The target is a response regulatory domain-containing protein from Actinomycetes.

Target sequence: MEIMVLQFGRLRCLIVDDSPRFSDTARRLLERQGITVVGTASNTADAVRSAAELQPDVILVDVELGAESGFELAERLDEDAFPAAVILISTHAEQDLADLIAGSPAVGFVSKSELSSEAIRDLLGAGDGTEGEPVAPVSGPRGR

Starting minibinder sequence: QSPEERTVKFLRRLIKIMLSIYKSARRAGASRETLSPIRRVIAELEKLYLRALRRLREAEAAAQ

All structures and binding effects described here come from computation, not measurement.

## Mutant 1: R12I/R54I

Binder R12 forms a salt bridge with target D99 and a hydrogen bond to the backbone of target Q95, while binder R54 pairs with target E64. Does R12I/R54I lose or gain affinity relative to the starting design?

It is predicted to lose affinity, so the starting design remains the running best. I12 rests against target D99 and L100, and I54 against target H92. These nonpolar contacts probably fail to repay the lost charge pairing.

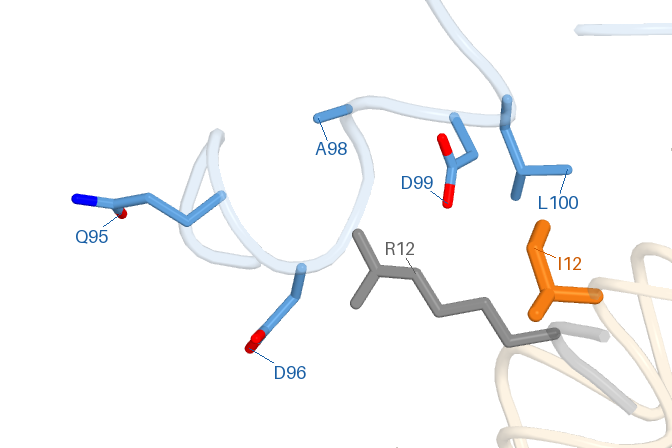
R12I near target Q95, D99 and L100, with the old side chain gray, the new one orange and target residues blue. The close-ups each come from a single predicted structure, whose polar contacts are dashed; the text follows the consensus of the predictions, so the two can differ.

## Mutant 2: R12K/K23H

Binder R12 engages target Q95 and D99, whereas binder K23 only grazes target A102 and G103. Does R12K/K23H weaken the interaction?

Yes, the modelled interaction weakens. H23 hydrogen-bonds to the backbone of target G103, but K12 hardly reaches arginine's partners. Positive charge alone may not reproduce what arginine does here.

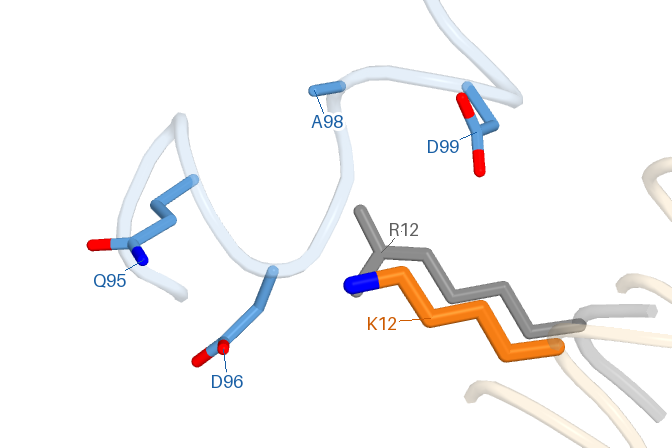
R12K beside target Q95, D96 and D99.

## Mutant 3: E46K/K47S

Binder E46 lies against target F71 and L100, and binder K47 against target E68. If E46K/K47S were made, would it lose grip on the target?

Yes, its grip is expected to loosen greatly. K46 keeps the packing and hydrogen-bonds to the target backbone at L100 and A102, while S47 bonds to target S69 and E72. These added contacts do not explain the loss.

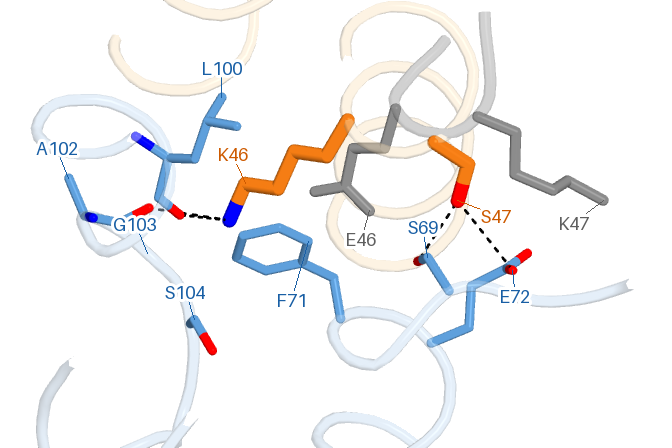
E46K/K47S among target S69, F71, E72 and L100.

## Mutant 4: L19T/L50R

L19, on the binder's first helix, touches target G103; L50, on its second, touches target V63 and E64. True or false: L19T/L50R makes a weaker binder.

True, it is predicted to be much weaker. No reliable bound arrangement emerges, so the new contacts are unknown. Trading both leucines for polar side chains plausibly removes packing that seats the helices.

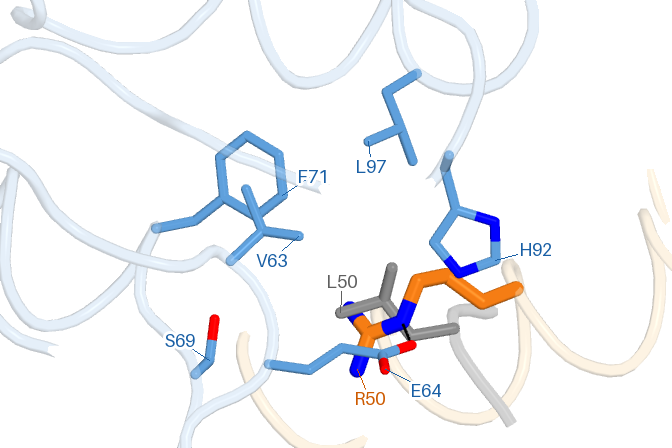
L50R near target V63, E64, H92 and L97.

## Mutant 5: R12K/L50F

Binder R12 bonds with target Q95 and D99, and binder L50 sits against target V63 and E64. How would you characterise the impact of R12K/L50F on the bound state?

Its computed stability is about the same, and the running best stands. K12 loses arginine's bonds, while F50 keeps leucine's contacts and also reaches target H92 and L97. The ring may offset a cost at position 12, though neither replacement is tested alone.

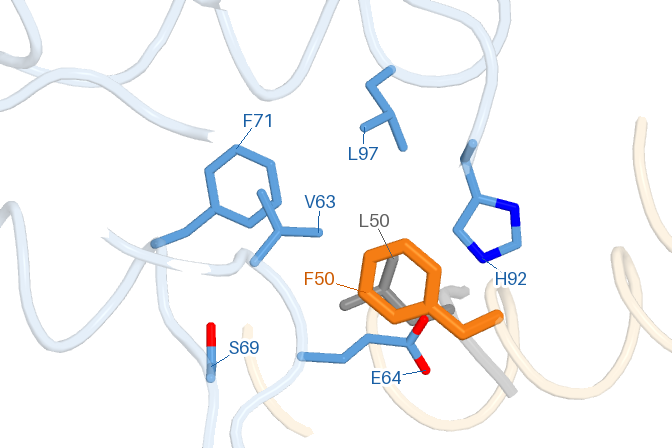
L50F among target V63, E64, H92 and L97.

## Mutant 6: R39K/E46Y

Binder R39 leans on target E75 and forms a salt bridge with E79; binder E46 meets target F71 and L100. Can you tell whether R39K/E46Y loses or gains affinity?

It loses a great deal of predicted affinity. K39 keeps the salt bridge but not the contact with target E75, and Y46 retains glutamate's partners. Reduced packing at 39 or excess bulk at 46 could be responsible.

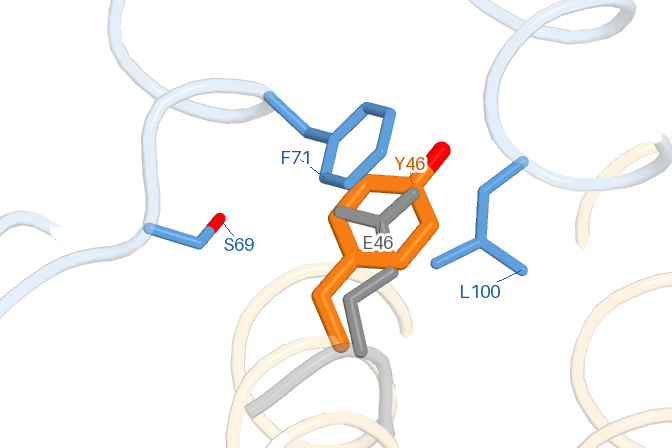
E46Y beside target S69, F71 and L100.

## Mutant 7: L19R/Y22A

On the binder's first helix, L19 contacts target G103 and Y22 hydrogen-bonds to target E75. Does L19R/Y22A weaken the interaction?

Yes, the prediction is a weaker interaction. R19 packs against target L100 and bonds to its backbone, but A22 makes no lasting contact, and binder I15 and K16 lose their packing. The first helix seems to sit less snugly.

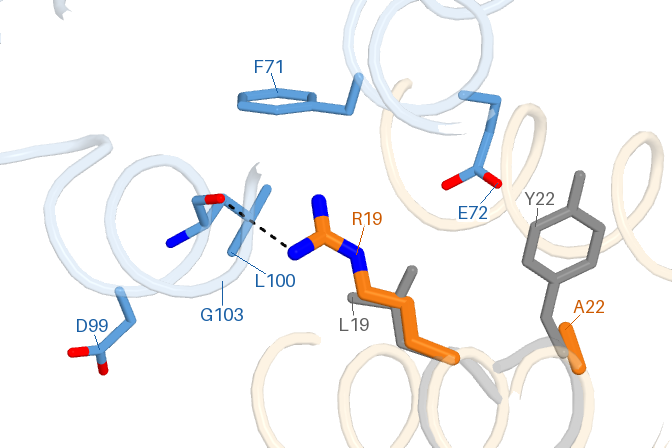
L19R/Y22A near target F71, L100 and G103, with the old binder laid onto the new pose.

## Mutant 8: R12Y/L50H

Binder R12 holds target Q95 and D99, while binder L50 covers target V63 and E64. True or false: R12Y/L50H weakens binding.

True, modelled binding is far weaker, and the binder cannot be placed with confidence. Losing arginine's charge while making position 50 more polar is a possible cause.

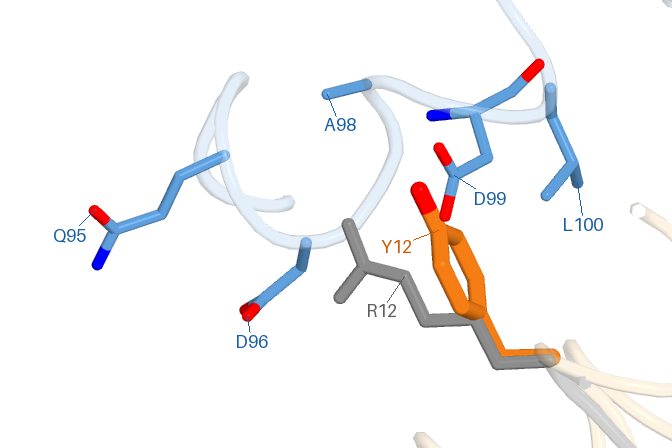
R12Y near target Q95, D99 and L100, with the mutant laid onto the earlier design's pose.

## Mutant 9: R12F/L19Y

Along the binder's first helix, R12 meets target Q95 and D99, and L19 meets target G103. What does R12F/L19Y do to the bound state?

The bound state is predicted to be strongly destabilised. There is no dependable pose to inspect, but phenylalanine cannot form a salt bridge, and tyrosine may fit poorly in leucine's place.

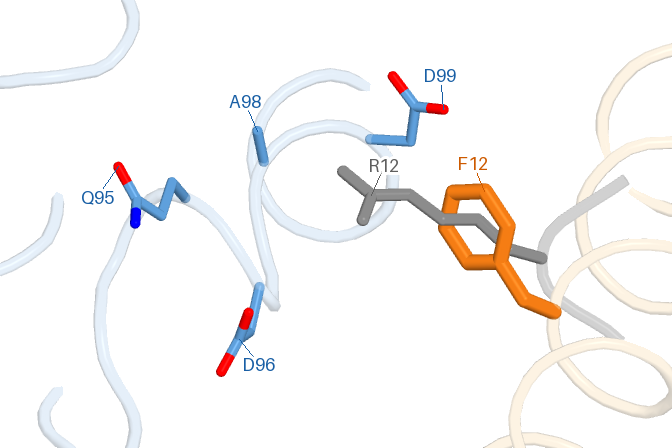
R12F beside target Q95, D96 and D99.

## Mutant 10: R39H/E46V

Binder R39 contacts target E75 and E79, and binder E46 contacts target F71 and L100. Does R39H/E46V lose or gain affinity relative to the running best?

Its computed affinity falls sharply. The binder shifts, leaving H39 against target E72 and V46 against target F71, with the salt bridge to target E79 gone. The shorter side chains probably cannot span the original gaps.

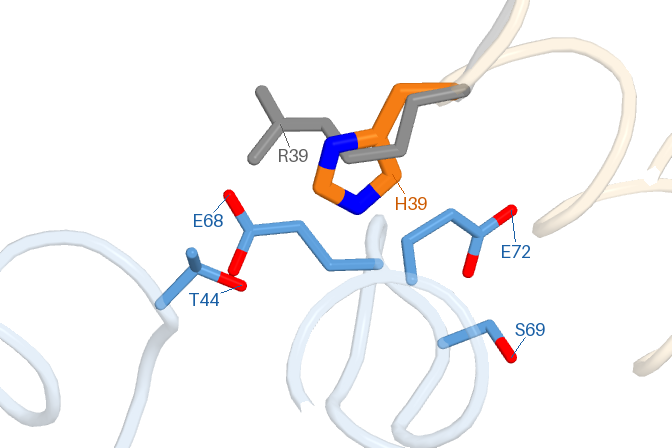
R39H near target E68, S69 and E72, with the old binder laid onto the new pose.

## Mutant 11: R12E/K23Q

Binder R12 pairs with target D99 and bonds to Q95, while binder K23 brushes target A102 and G103. Does R12E/K23Q weaken the interaction?

Yes, the predicted interaction weakens greatly. Q23 only skims target G103, and E12 puts a negative charge close to target D99. Repulsion is a likely contributor, even though binder K16 now pairs with that aspartate.

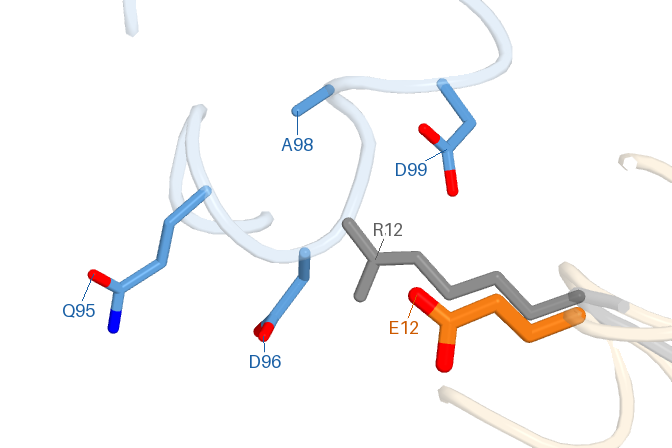
R12E beside target Q95, D96 and D99.

## Mutant 12: A43G/K47V

One turn apart on the binder's second helix, A43 touches target E72 and K47 touches target E68. If A43G/K47V were made, would it lose grip?

No, its grip is expected to tighten, and it becomes the running best, carrying both replacements forward. G43 makes little contact, while V47 nestles against target A67, E68 and S69. Binder Y22 and K23 gain hydrogen bonds to target E79 and G103, respectively, although binder R12 loses its bond to target Q95. Smaller side chains may let the binder settle against this target loop, but their separate contributions are unknown.

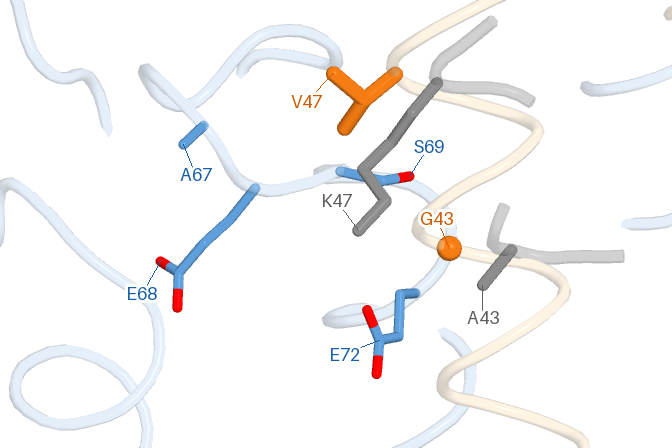
A43G/K47V beside target A67, E68, S69 and E72.

## Mutant 13: R39N/L53Y

In the new running best, binder R39 lies along target E72, E75 and the like-charged R76, forming salt bridges with E72 and E79. Binder L53 touches target H92 and D96. True or false: R39N/L53Y makes a weaker binder.

True, it is computed to be far weaker. N39 still touches target E72 and E75 but forms no salt bridge, while Y53 hydrogen-bonds to target D96 and leaves H92. Lost reach at 39 and altered packing at 53 may both matter.

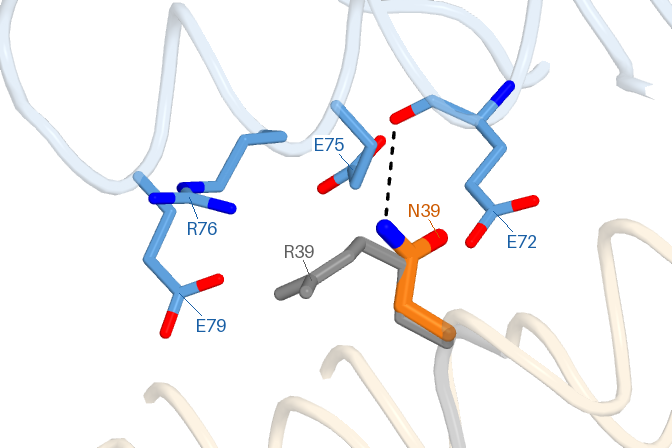
R39N among target E72, E75, R76 and E79.

## Mutant 14: R39H/R51V

Binder R39 bridges target E72 and E79, whereas binder R51 only grazes target G66 and A67. How does R39H/R51V affect the bound state?

The modelled bound state is greatly destabilised. H39 rests on target E72 and E75 without salt bridges, and V51 has no persistent partner. Since R51 made so little contact, the short, rigid histidine is the likelier cause.

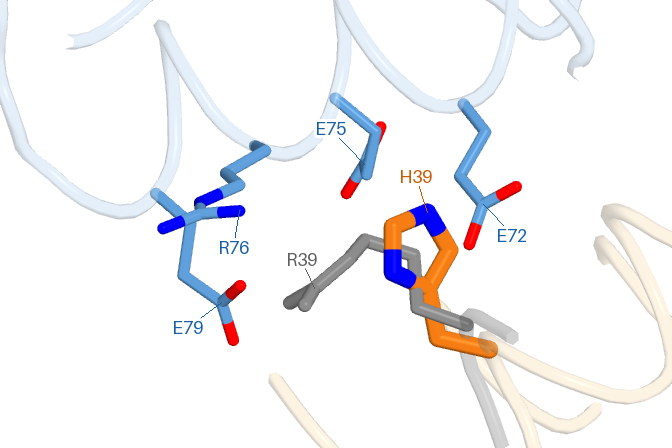
R39H among target E72, E75, R76 and E79.

## Mutant 15: R39M/L53I

Binder R39 stretches along the target helix from E72 to E79, and binder L53 meets target H92 and D96. Would you expect R39M/L53I to lose or gain affinity?

Neither: predicted affinity is about the same, and the running best is kept. M39 lies against target E72 and E75, and I53 against target D96. The salt bridges at 39 thus appear dispensable in this pairing, perhaps because methionine mimics arginine's long, flexible stem, though I53 could also compensate.

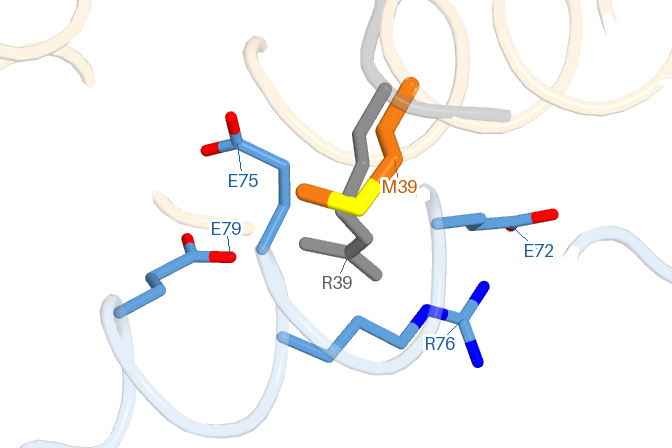
R39M among target E72, E75, R76 and E79.

## Mutant 16: M18N/L19Q

Binder M18 has no stable contact with the target, while its neighbour L19 rests on target G103. Does M18N/L19Q weaken the interaction?

Yes, the computed interaction weakens. N18 also stays out of contact, and Q19 only brushes target D99, L100 and G103. This suggests that leucine's nonpolar shape suits the site, although an effect of N18 on the helix is possible.

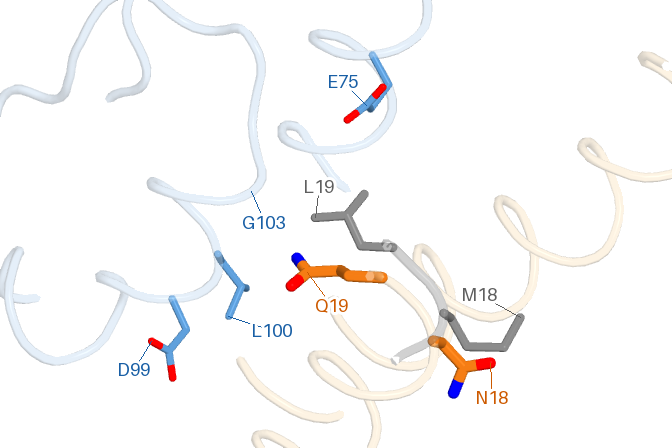
M18N/L19Q near target D99, L100 and G103.

## Mutant 17: R26Y/V47F

Binder R26 forms salt bridges with target E75 and D78, and binder V47 fits against target A67, E68 and S69. Would R26Y/V47F lose grip on the target?

Yes, its predicted grip loosens greatly. Y26 finds no steady partner, F47 misses target S69, and binder Y22 loses its hydrogen bond to target E79. Removing a positive charge from this acidic patch is probably costly, and phenylalanine may fit the loop less well.

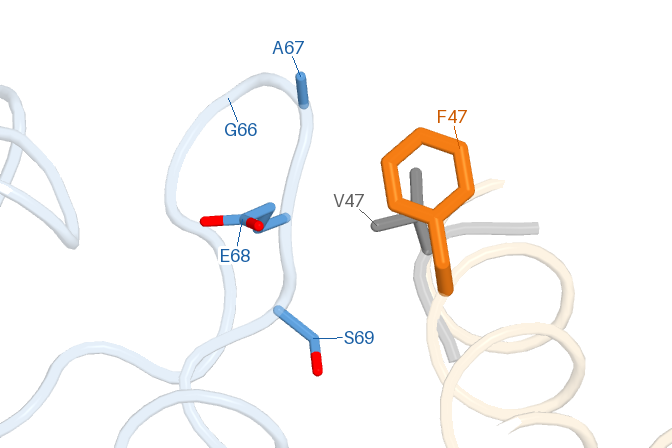
V47F beside target G66, A67, E68 and S69.

## Mutant 18: R32M/R39Q

Binder R32 pairs with target D80, and binder R39 with target E72 and E79. True or false: R32M/R39Q makes a weaker binder.

True, binding is expected to be much weaker. M32 touches target E79, while Q39 hydrogen-bonds to that residue and leans on target E75. Neutralising both arginines likely gives up too much attraction to this acidic helix.

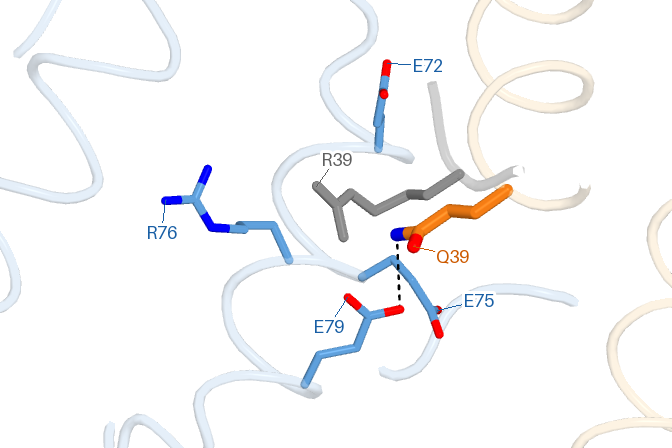
R39Q among target E72, E75, R76 and E79.

## Mutant 19: E5Q/E46Q

Binder E5 makes no lasting target contact, while binder E46 now hydrogen-bonds to target S69 and lies against S69 and F71. How would you characterise the impact of E5Q/E46Q on the bound state?

The bound state is predicted to be stabilised, and this mutant becomes the running best. Q5 remains out of contact, and Q46 keeps the bond to target S69 and the packing against F71. No new contact explains the gain; removing negative charge may ease repulsion from the acidic target, through either replacement or both.

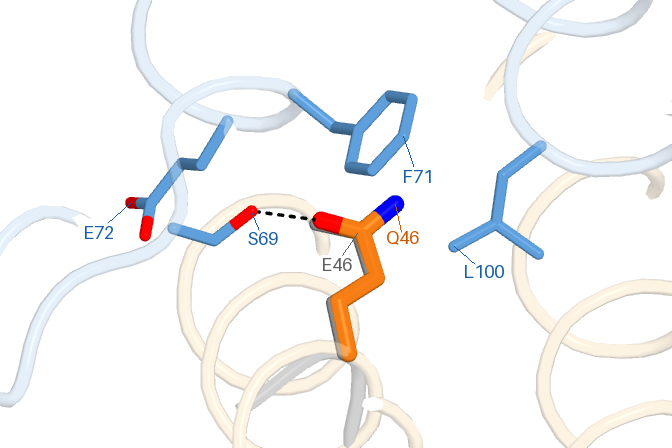
E46Q beside target S69, F71, E72 and L100.

## The resulting design

The overall best carries E5Q/A43G/E46Q/K47V. It is predicted to bind far better than the starting design, with a confidently modelled interface.

Final sequence: QSPEQRTVKFLRRLIKIMLSIYKSARRAGASRETLSPIRRVIGELQVLYLRALRRLREAEAAAQ

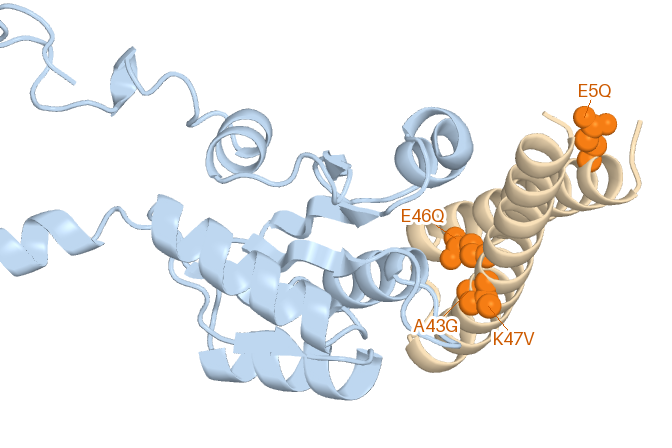
The final complex, with the target pale blue, the binder pale orange and side chains that differ from the start as orange spheres.

## What this target wants

The predictions favor a binder that meets the target's acidic surface with positive charge. Binder R26, R32 and R39 pair with the target helix bearing E72, E75, D78, E79 and D80, supported by hydrogen bonds from binder Y22. Binder K16, R54 and R57 pair with target D99, E64 and D96, respectively. Position 39 seems to need a long side chain: methionine is tolerated, whereas mutants carrying histidine, asparagine, glutamine or even lysine fare much worse.

For packing, the predictions favor binder L19 against target G103, Y49 against target L100, L50 against target V63 and E64, and L53 against target H92 and D96. Phenylalanine at 50 and isoleucine at 53 appear acceptable. Around target S69, they favor a compact glycine and valine at binder positions 43 and 47, with a neutral glutamine at 46.

They disfavor negative charge at binder position 12, polar replacements at 19 and 50, lysine, tyrosine or valine at 46, and the loss of Y22 or R26. Because every mutant changes two residues, each single-position preference remains an inference.